# A minibinder for an AraC effector-binding domain

The surface covered by this minibinder runs from a polar loop, across strands bearing aromatic side chains, to a helix rich in basic residues. It belongs to an AraC effector-binding domain-containing protein from Bacteroidota.

Target sequence: MVEIKQNIQVYGLVTELTKSQTDNSKIIQKHWKIFNEELNRLKLNQNGGNWTKYGITFKTDERYFYLAGIPSNKKMVPDYFINKEIPKGEYEIFTHQGKMENIKRTLHEIYKVILPKSELKIEDQRTTGFFHFEKYDHRFQWNKQTSMLDIYLPLNTRM

Starting binder, 70 residues: SDEDFDRFFDPDLLAELDQMFKEGREKEAIARFREEQGERFASYYTDDMLFYMLAVLMLAILALALFARQ

The two are predicted to dock like this:
Amino acid sequence: MVEIKQNIQVYGLVTELTKSQTDNSKIIQKHWKIFNEELNRLKLNQNGGNWTKYGITFKTDERYFYLAGIPSNKKMVPDYFINKEIPKGEYEIFTHQGKMENIKRTLHEIYKVILPKSELKIEDQRTTGFFHFEKYDHRFQWNKQTSMLDIYLPLNTRM
Amino acid sequence: SDEDFDRFFDPDLLAELDQMFKEGREKEAIARFREEQGERFASYYTDDMLFYMLAVLMLAILALALFARQ
Repeated sequence: MVEIKQNIQVYGLVTELTKSQTDNSKIIQKHWKIFNEELNRLKLNQNGGNWTKYGITFKTDERYFYLAGIPSNKKMVPDYFINKEIPKGEYEIFTHQGKMENIKRTLHEIYKVILPKSELKIEDQRTTGFFHFEKYDHRFQWNKQTSMLDIYLPLNTRM
Repeated sequence: SDEDFDRFFDPDLLAELDQMFKEGREKEAIARFREEQGERFASYYTDDMLFYMLAVLMLAILALALFARQ
């Protein structure tokens, strides 16, 4: 469990998802390629190898969407970038560190063991504007023991 | 347990669920996933949470492939 102490403004590009997870994996893969190419063209992802990117899955009117974005502000990005705010508050985190083959064990522990046993409740997407998000940073590398990927689930702590 | 893990990440099951989603059978697919995972799991998560959970599982696998190609 981690506290985000200040709202995070994320700016990026949004794509609509389907109800097929296999199709969504391909859509998200294509979307990240498009977004990364746009960042390169705009020279927005060249901060000396110290970068952070967010993936935000959200639902509006029974339609699912995915934002690929960077932490920034309105003055530093094009007008066509879409803003999503990650609110301050408490989150449950999957922190994968190490070989990515172990991420399945982490996900299993969180979803099948920790959360069902807990007093914690996952916050409603309608309150936060998203259901979860992923955080990628410069330590994310496919085959490294120190590779990191964070998946944040907002918690409802009003009990 | 290893059995519970294999059930959660069963590639054949996940492929079946995805085919049901493509056919517009979302509620049926989610009910099937609930049945496979047990009562404690089934009572904790809503249908929307399970849909997003499946998206998270697939996205974690996909994120590995995405950044390896850059």

Each mutant was made from the current lead, the best design at that point, and compared with it. All structures and binding effects were computed rather than measured.

## D to T at position 18

The predicted verdict on D to T at position 18 was greatly reduced binding. In binder helix 2, D18 had hydrogen-bonded to target S20 and T22 and to the backbone of Q21 and T22. The mutant could not be placed reliably. Threonine's single hydroxyl presumably could not replace a carboxylate accepting several hydrogen bonds.

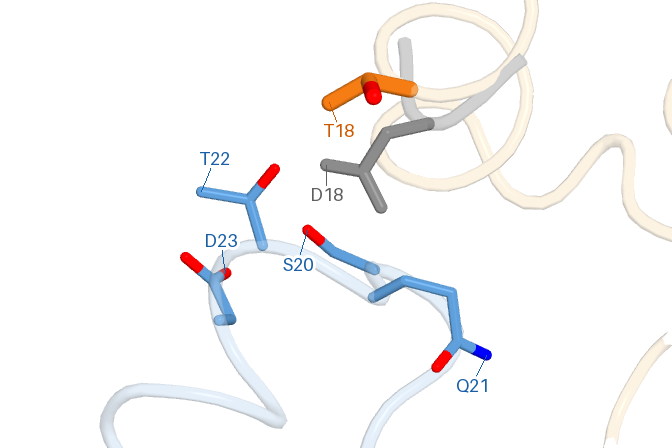
D to T at position 18, with the old side chain gray, the new one orange, and target S20, Q21, T22 and D23 blue. Each close-up shows one of several predicted models, with close polar atoms joined by dashes; the text goes by what most predictions agree on, which may be fewer bonds.

## L to G at position 59

With L to G at position 59, the binder was predicted to grip the target better. The leucine, in helix 5, had made no consistent contact, and glycine only grazed target S25. The binder shifted, however, bringing its A60 against target Q21 and its L62 against I103, while its F21 and F51 stopped packing against Q21. Removing bulk may have let the helix settle differently. This mutant became the current lead.

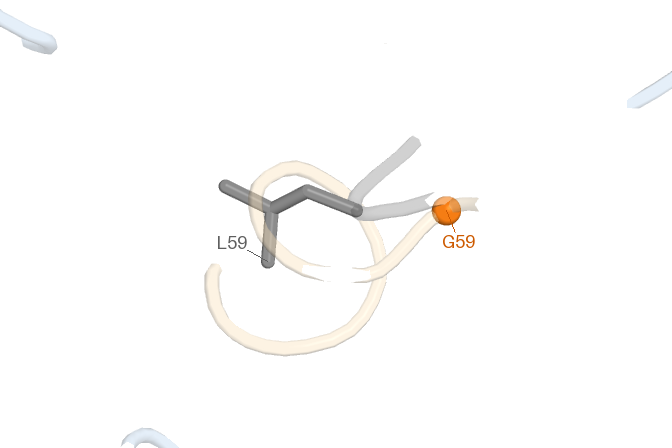
L to G at position 59, with the old binder overlaid on the new pose and no target residue near enough to draw.

## D to V at position 18 and A to I at position 65

The mutant combining D to V at position 18 with A to I at position 65 was expected to bind far less strongly. Binder D18 had bonded to the target's polar loop, and A65 had rested against target F140. No dependable pose emerged. Valine's side chain cannot hydrogen-bond and isoleucine needs more room than alanine, but the two effects could not be separated.

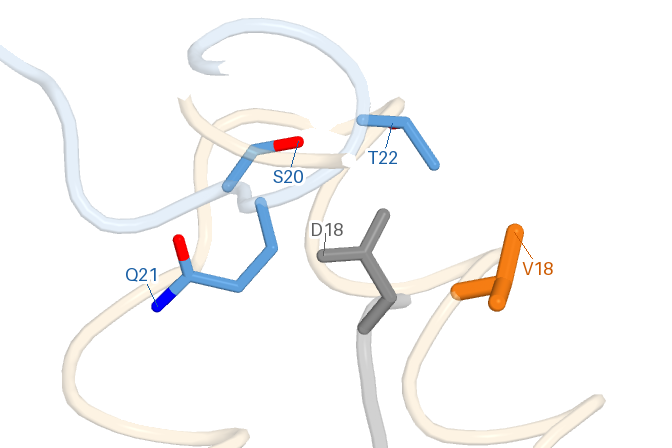
D to V at position 18, overlaid on the earlier pose beside target S20, Q21 and T22.

## F to R at position 8

For F to R at position 8, the computed verdict was much weaker binding. In helix 1, F8 had lain against target H108, Y111 and K112. The mutant's placement was uncertain, but arginine probably sacrificed aromatic packing while bringing positive charge to an already basic helix.

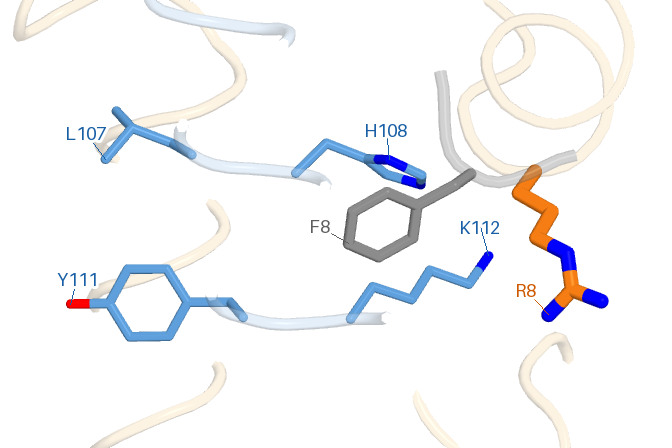
F to R at position 8, with target L107, H108, Y111 and K112.

## F to E at position 21 and L to Y at position 62

With F to E at position 21 and L to Y at position 62, the modelled grip was far worse. Binder F21 had leaned on target K19, and L62 on target I103. No trustworthy pose was found for the mutant. Lost ring packing or crowding by tyrosine could have contributed, and this pair alone could not distinguish them.

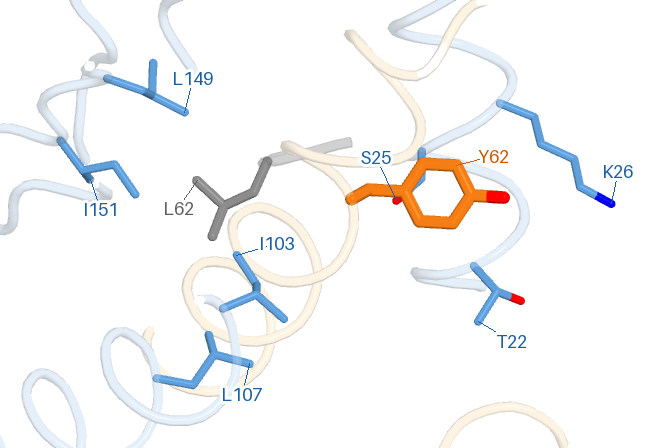
L to Y at position 62, among target residues including S25, I103 and L107.

## F to S at position 5

The mutant with F to S at position 5 was predicted to bind less strongly. In helix 1, the ring had spanned target K104, R105 and H108, whereas serine reached only H108. The salt bridge from binder D2 to target R105 also disappeared, suggesting that the ring helped seat this end of the helix.

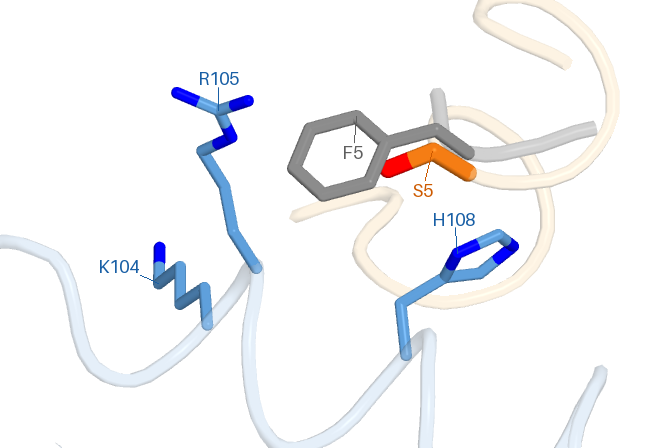
F to S at position 5, with target K104, R105 and H108.

## F to E at position 51

The predicted verdict on F to E at position 51 was greatly improved binding. Like the phenylalanine, this helix 5 glutamate lay against target K19 and Y64, but it added salt bridges to K19 and K59 and a hydrogen bond to Y64. The backbone of binder A55 also gained hydrogen bonds to target Q21 and N24. A site bordered by two lysines and a tyrosine hydroxyl apparently suited a carboxylate better than a ring. The edit was carried forward.

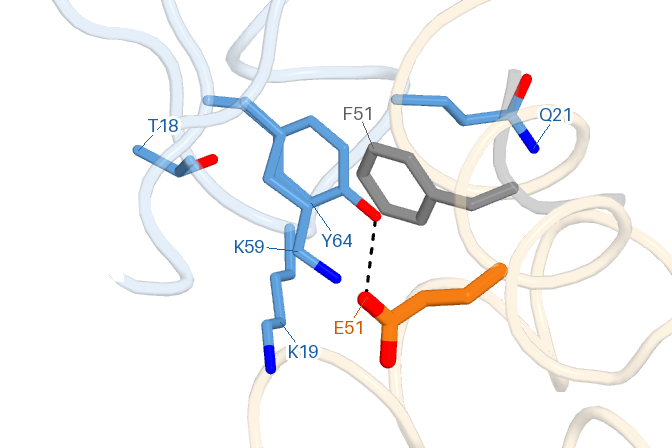
F to E at position 51, with target T18, K19, Q21, K59 and Y64.

## A to L at position 68

With A to L at position 68, the computed grip was about the same. In the binder's tail, alanine had touched target Y136, and leucine reached F140 as well. Extra packing from a potentially mobile tail seemed to count for little, and the current lead stood.

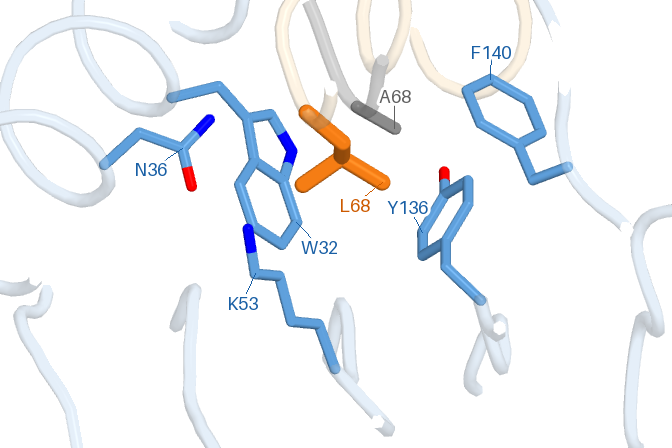
A to L at position 68, near target residues including W32, Y136 and F140.

## A to N at position 68

The mutant with A to N at position 68 was expected to bind about as strongly as the current lead. Asparagine traded contact with target Y136 for contact with F140, apparently an even exchange. Alanine was retained.

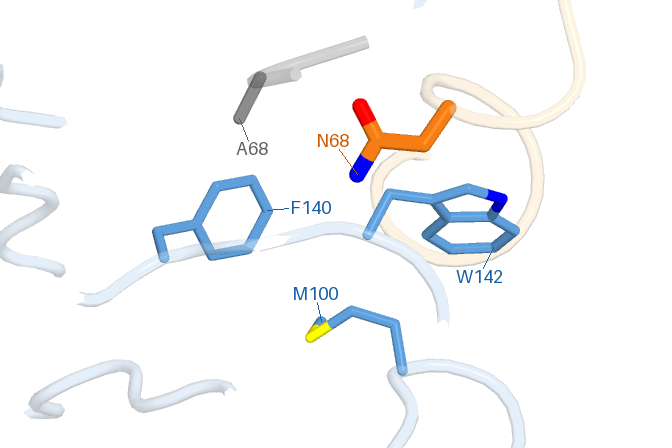
A to N at position 68, with the old binder overlaid on the new pose near target M100, F140 and W142.

## Q to D at position 70

For Q to D at position 70, the modelled verdict was essentially unchanged binding. The terminal glutamine had only brushed target K33, N36 and K53, and aspartate found no lasting partner. There was probably little to lose here, and the edit was not kept.

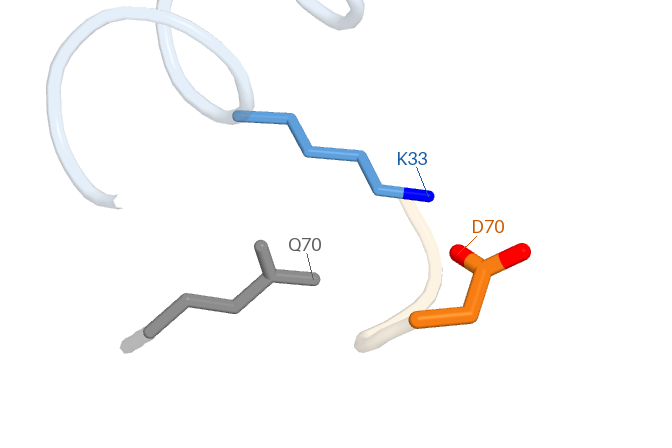
Q to D at position 70, with the old binder overlaid on the new pose near target K33.

## F to E at position 21

With F to E at position 21 alone, the binder was predicted to grip about as well. Packing against target K19 dwindled to a glancing contact, with no salt bridge, and the current lead stood. This tolerance pointed to tyrosine 62 as the likelier problem in the earlier pair, although the lead had changed in between.

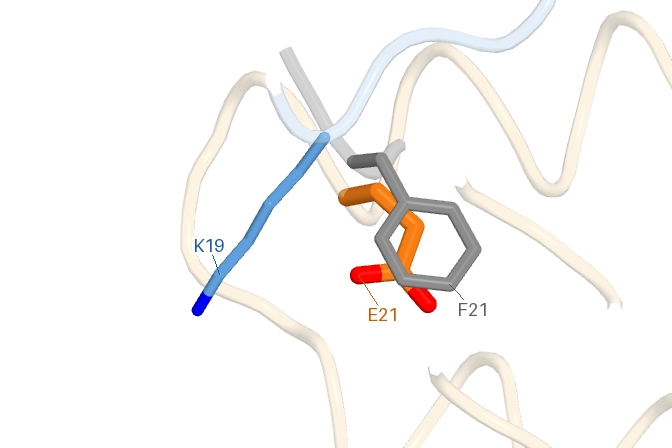
F to E at position 21, beside target K19.

## A to Q at position 60 and R to M at position 69

The mutant combining A to Q at position 60 with R to M at position 69 was predicted to bind more strongly. In helix 5, alanine had scarcely reached target I28. Glutamine packed against it and hydrogen-bonded to T57 and E134 on the target's strands. Position 69 merely exchanged a faint contact with target F140 for one with N36. The glutamine's bonds offered a plausible explanation, but neither edit was tested alone. Both entered the current lead.

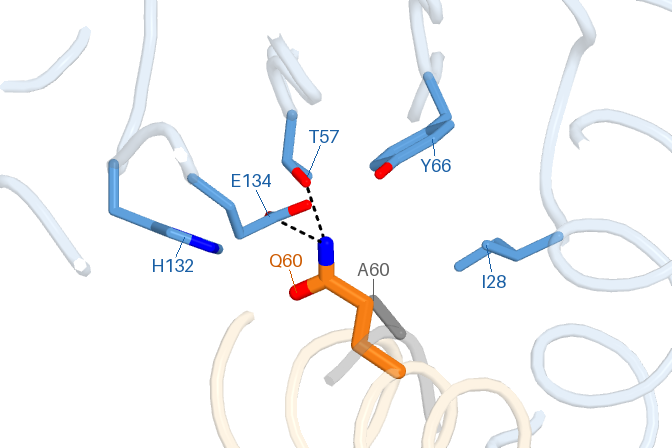
A to Q at position 60, with target I28, T57, Y66, H132 and E134.

## M to W at position 69

The computed verdict on M to W at position 69 was little change in binding. Tryptophan rested against target N36 and F140, where methionine had only skimmed N36, while binder D48 lost contact with target F131. More bulk in the tail again brought no clear benefit, and methionine stayed.

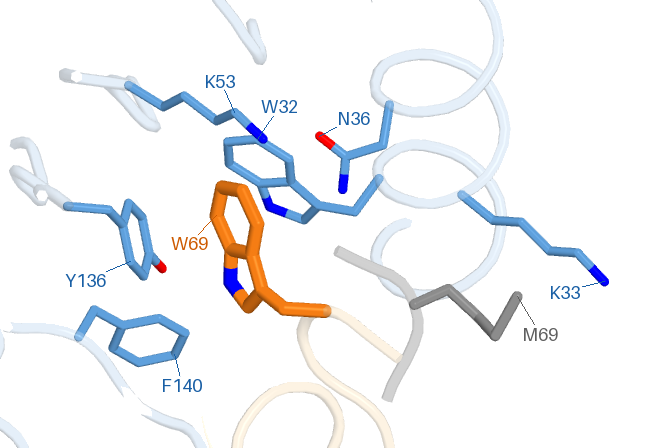
M to W at position 69, near target residues including W32, N36 and F140.

## F to G at position 67

With F to G at position 67, the modelled grip improved. The ring, just past helix 5, had lain against target W32 and W142, while glycine hardly reached W142. Elsewhere, the backbones of binder L54 and L64 gained hydrogen bonds to target Q21 and W142 respectively, and binder L57 met target L107. A small, flexible residue may have let the helix seat well enough to outweigh the lost packing. This mutant became the current lead.

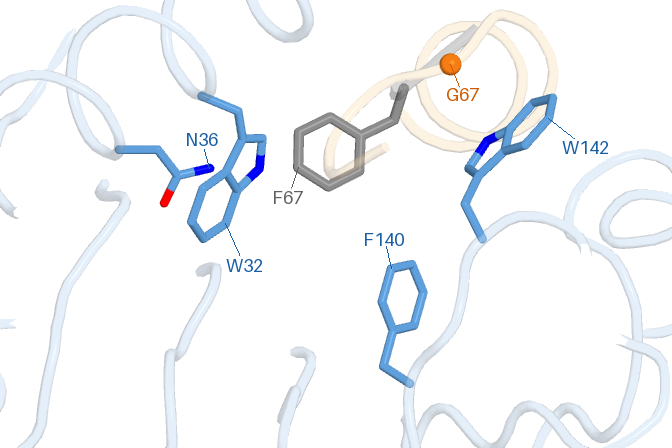
F to G at position 67, with target W32, N36, F140 and W142.

## F to D at position 5

The mutant with F to D at position 5 was expected to bind less strongly. Although its charge complemented target K104 and R105, aspartate kept none of the ring's contacts with them or with H108. Binder D2 also lost its salt bridge to R105, and binder D4 its hydrogen bond to H108. As with serine, a short polar group seemed unable to replace a broad packing surface.

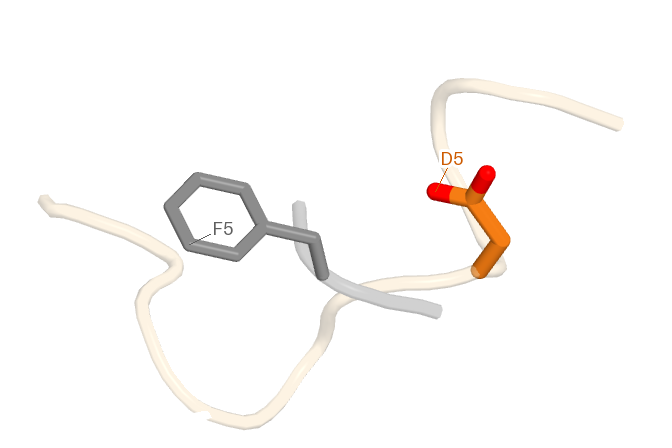
F to D at position 5, with the old binder overlaid on the new pose and no target residue near enough to draw.

## D to L at position 18

The predicted verdict on D to L at position 18 was sharply reduced binding. The hydrogen bonds to target S20, T22 and the Q21 backbone gave way to a slight touch on S20, and binder A55 lost its backbone bond to Q21. Leucine approximates aspartate's shape, so the missing carboxylate was the likely cause, consistent with the threonine and valine mutants.

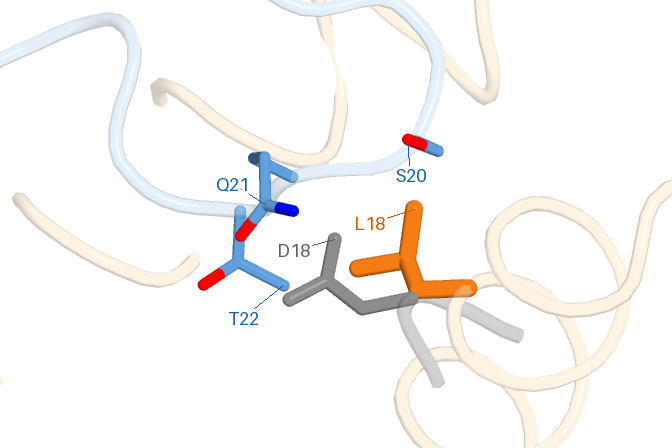
D to L at position 18, with target S20, Q21 and T22.

## R to N at position 40

With R to N at position 40, the computed grip was about the same. In helix 4, arginine had pressed against target P116 and K117, close to the lysine's like charge. Asparagine only grazed P116. Relief of repulsion may have offset the lost packing, and the edit was not kept.

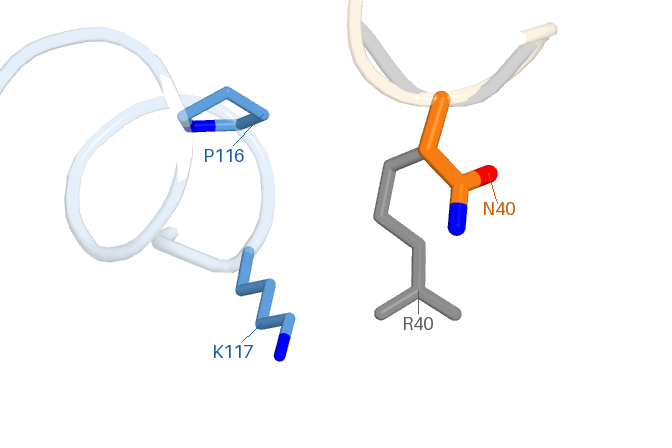
R to N at position 40, with target P116 and K117.

## L to H at position 66

The mutant with L to H at position 66 was predicted to bind about as strongly as the current lead. At this end of helix 5, both side chains made only marginal contact with target S25, Q29 and W142, which probably explained the tolerance. Leucine remained.

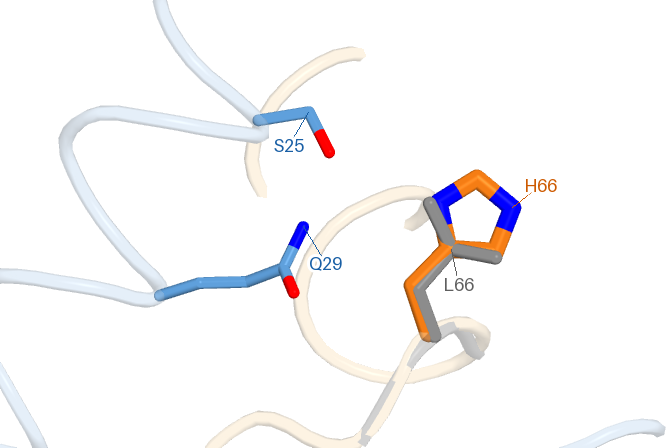
L to H at position 66, with target S25 and Q29.

## What this target wants from a binder

The best design carried F to E at position 51, L to G at position 59, A to Q at position 60, F to G at position 67 and R to M at position 69. Its predicted binding was far better than that of the starting binder, and its interface was modelled with confidence.

Final binder: SDEDFDRFFDPDLLAELDQMFKEGREKEAIARFREEQGERFASYYTDDMLEYMLAVLMGQILALALGAMQ

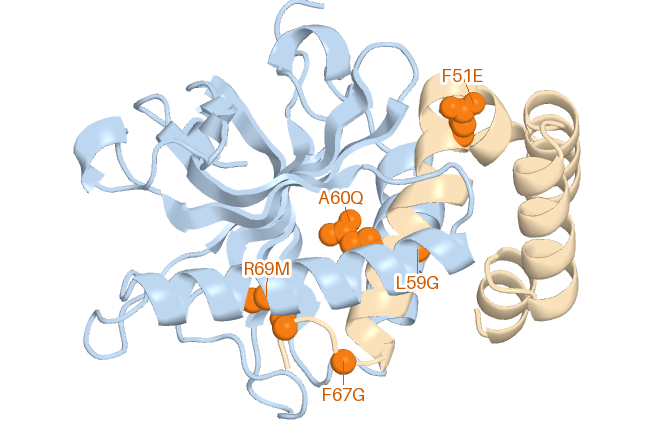
The final complex, with the target pale blue, the binder pale orange and the side chains that differ from the start as orange spheres.

The predictions favored two precisely placed carboxylates on the binder: D18, bonding to the target loop from S20 to T22, and E51, bridging target K19 and K59. Against the target's basic helix they favored the aromatic rings of F5 and F8. Binder helix 5 supplied further packing through Y52, V56, L57, I61 and L64, which were not varied. Its Q60 reached target H132 and E134 in the final model, though that edit was favored only in company with M69.

Glycine was preferred to the bulky residues it replaced at binder positions 59 and 67, while the single edits tried at 21, 40, 66 and 68 to 70 made little difference. The predictions argued against removing the carboxylate at 18, putting short polar residues at 5 or arginine at 8 and, less certainly, placing tyrosine at 62.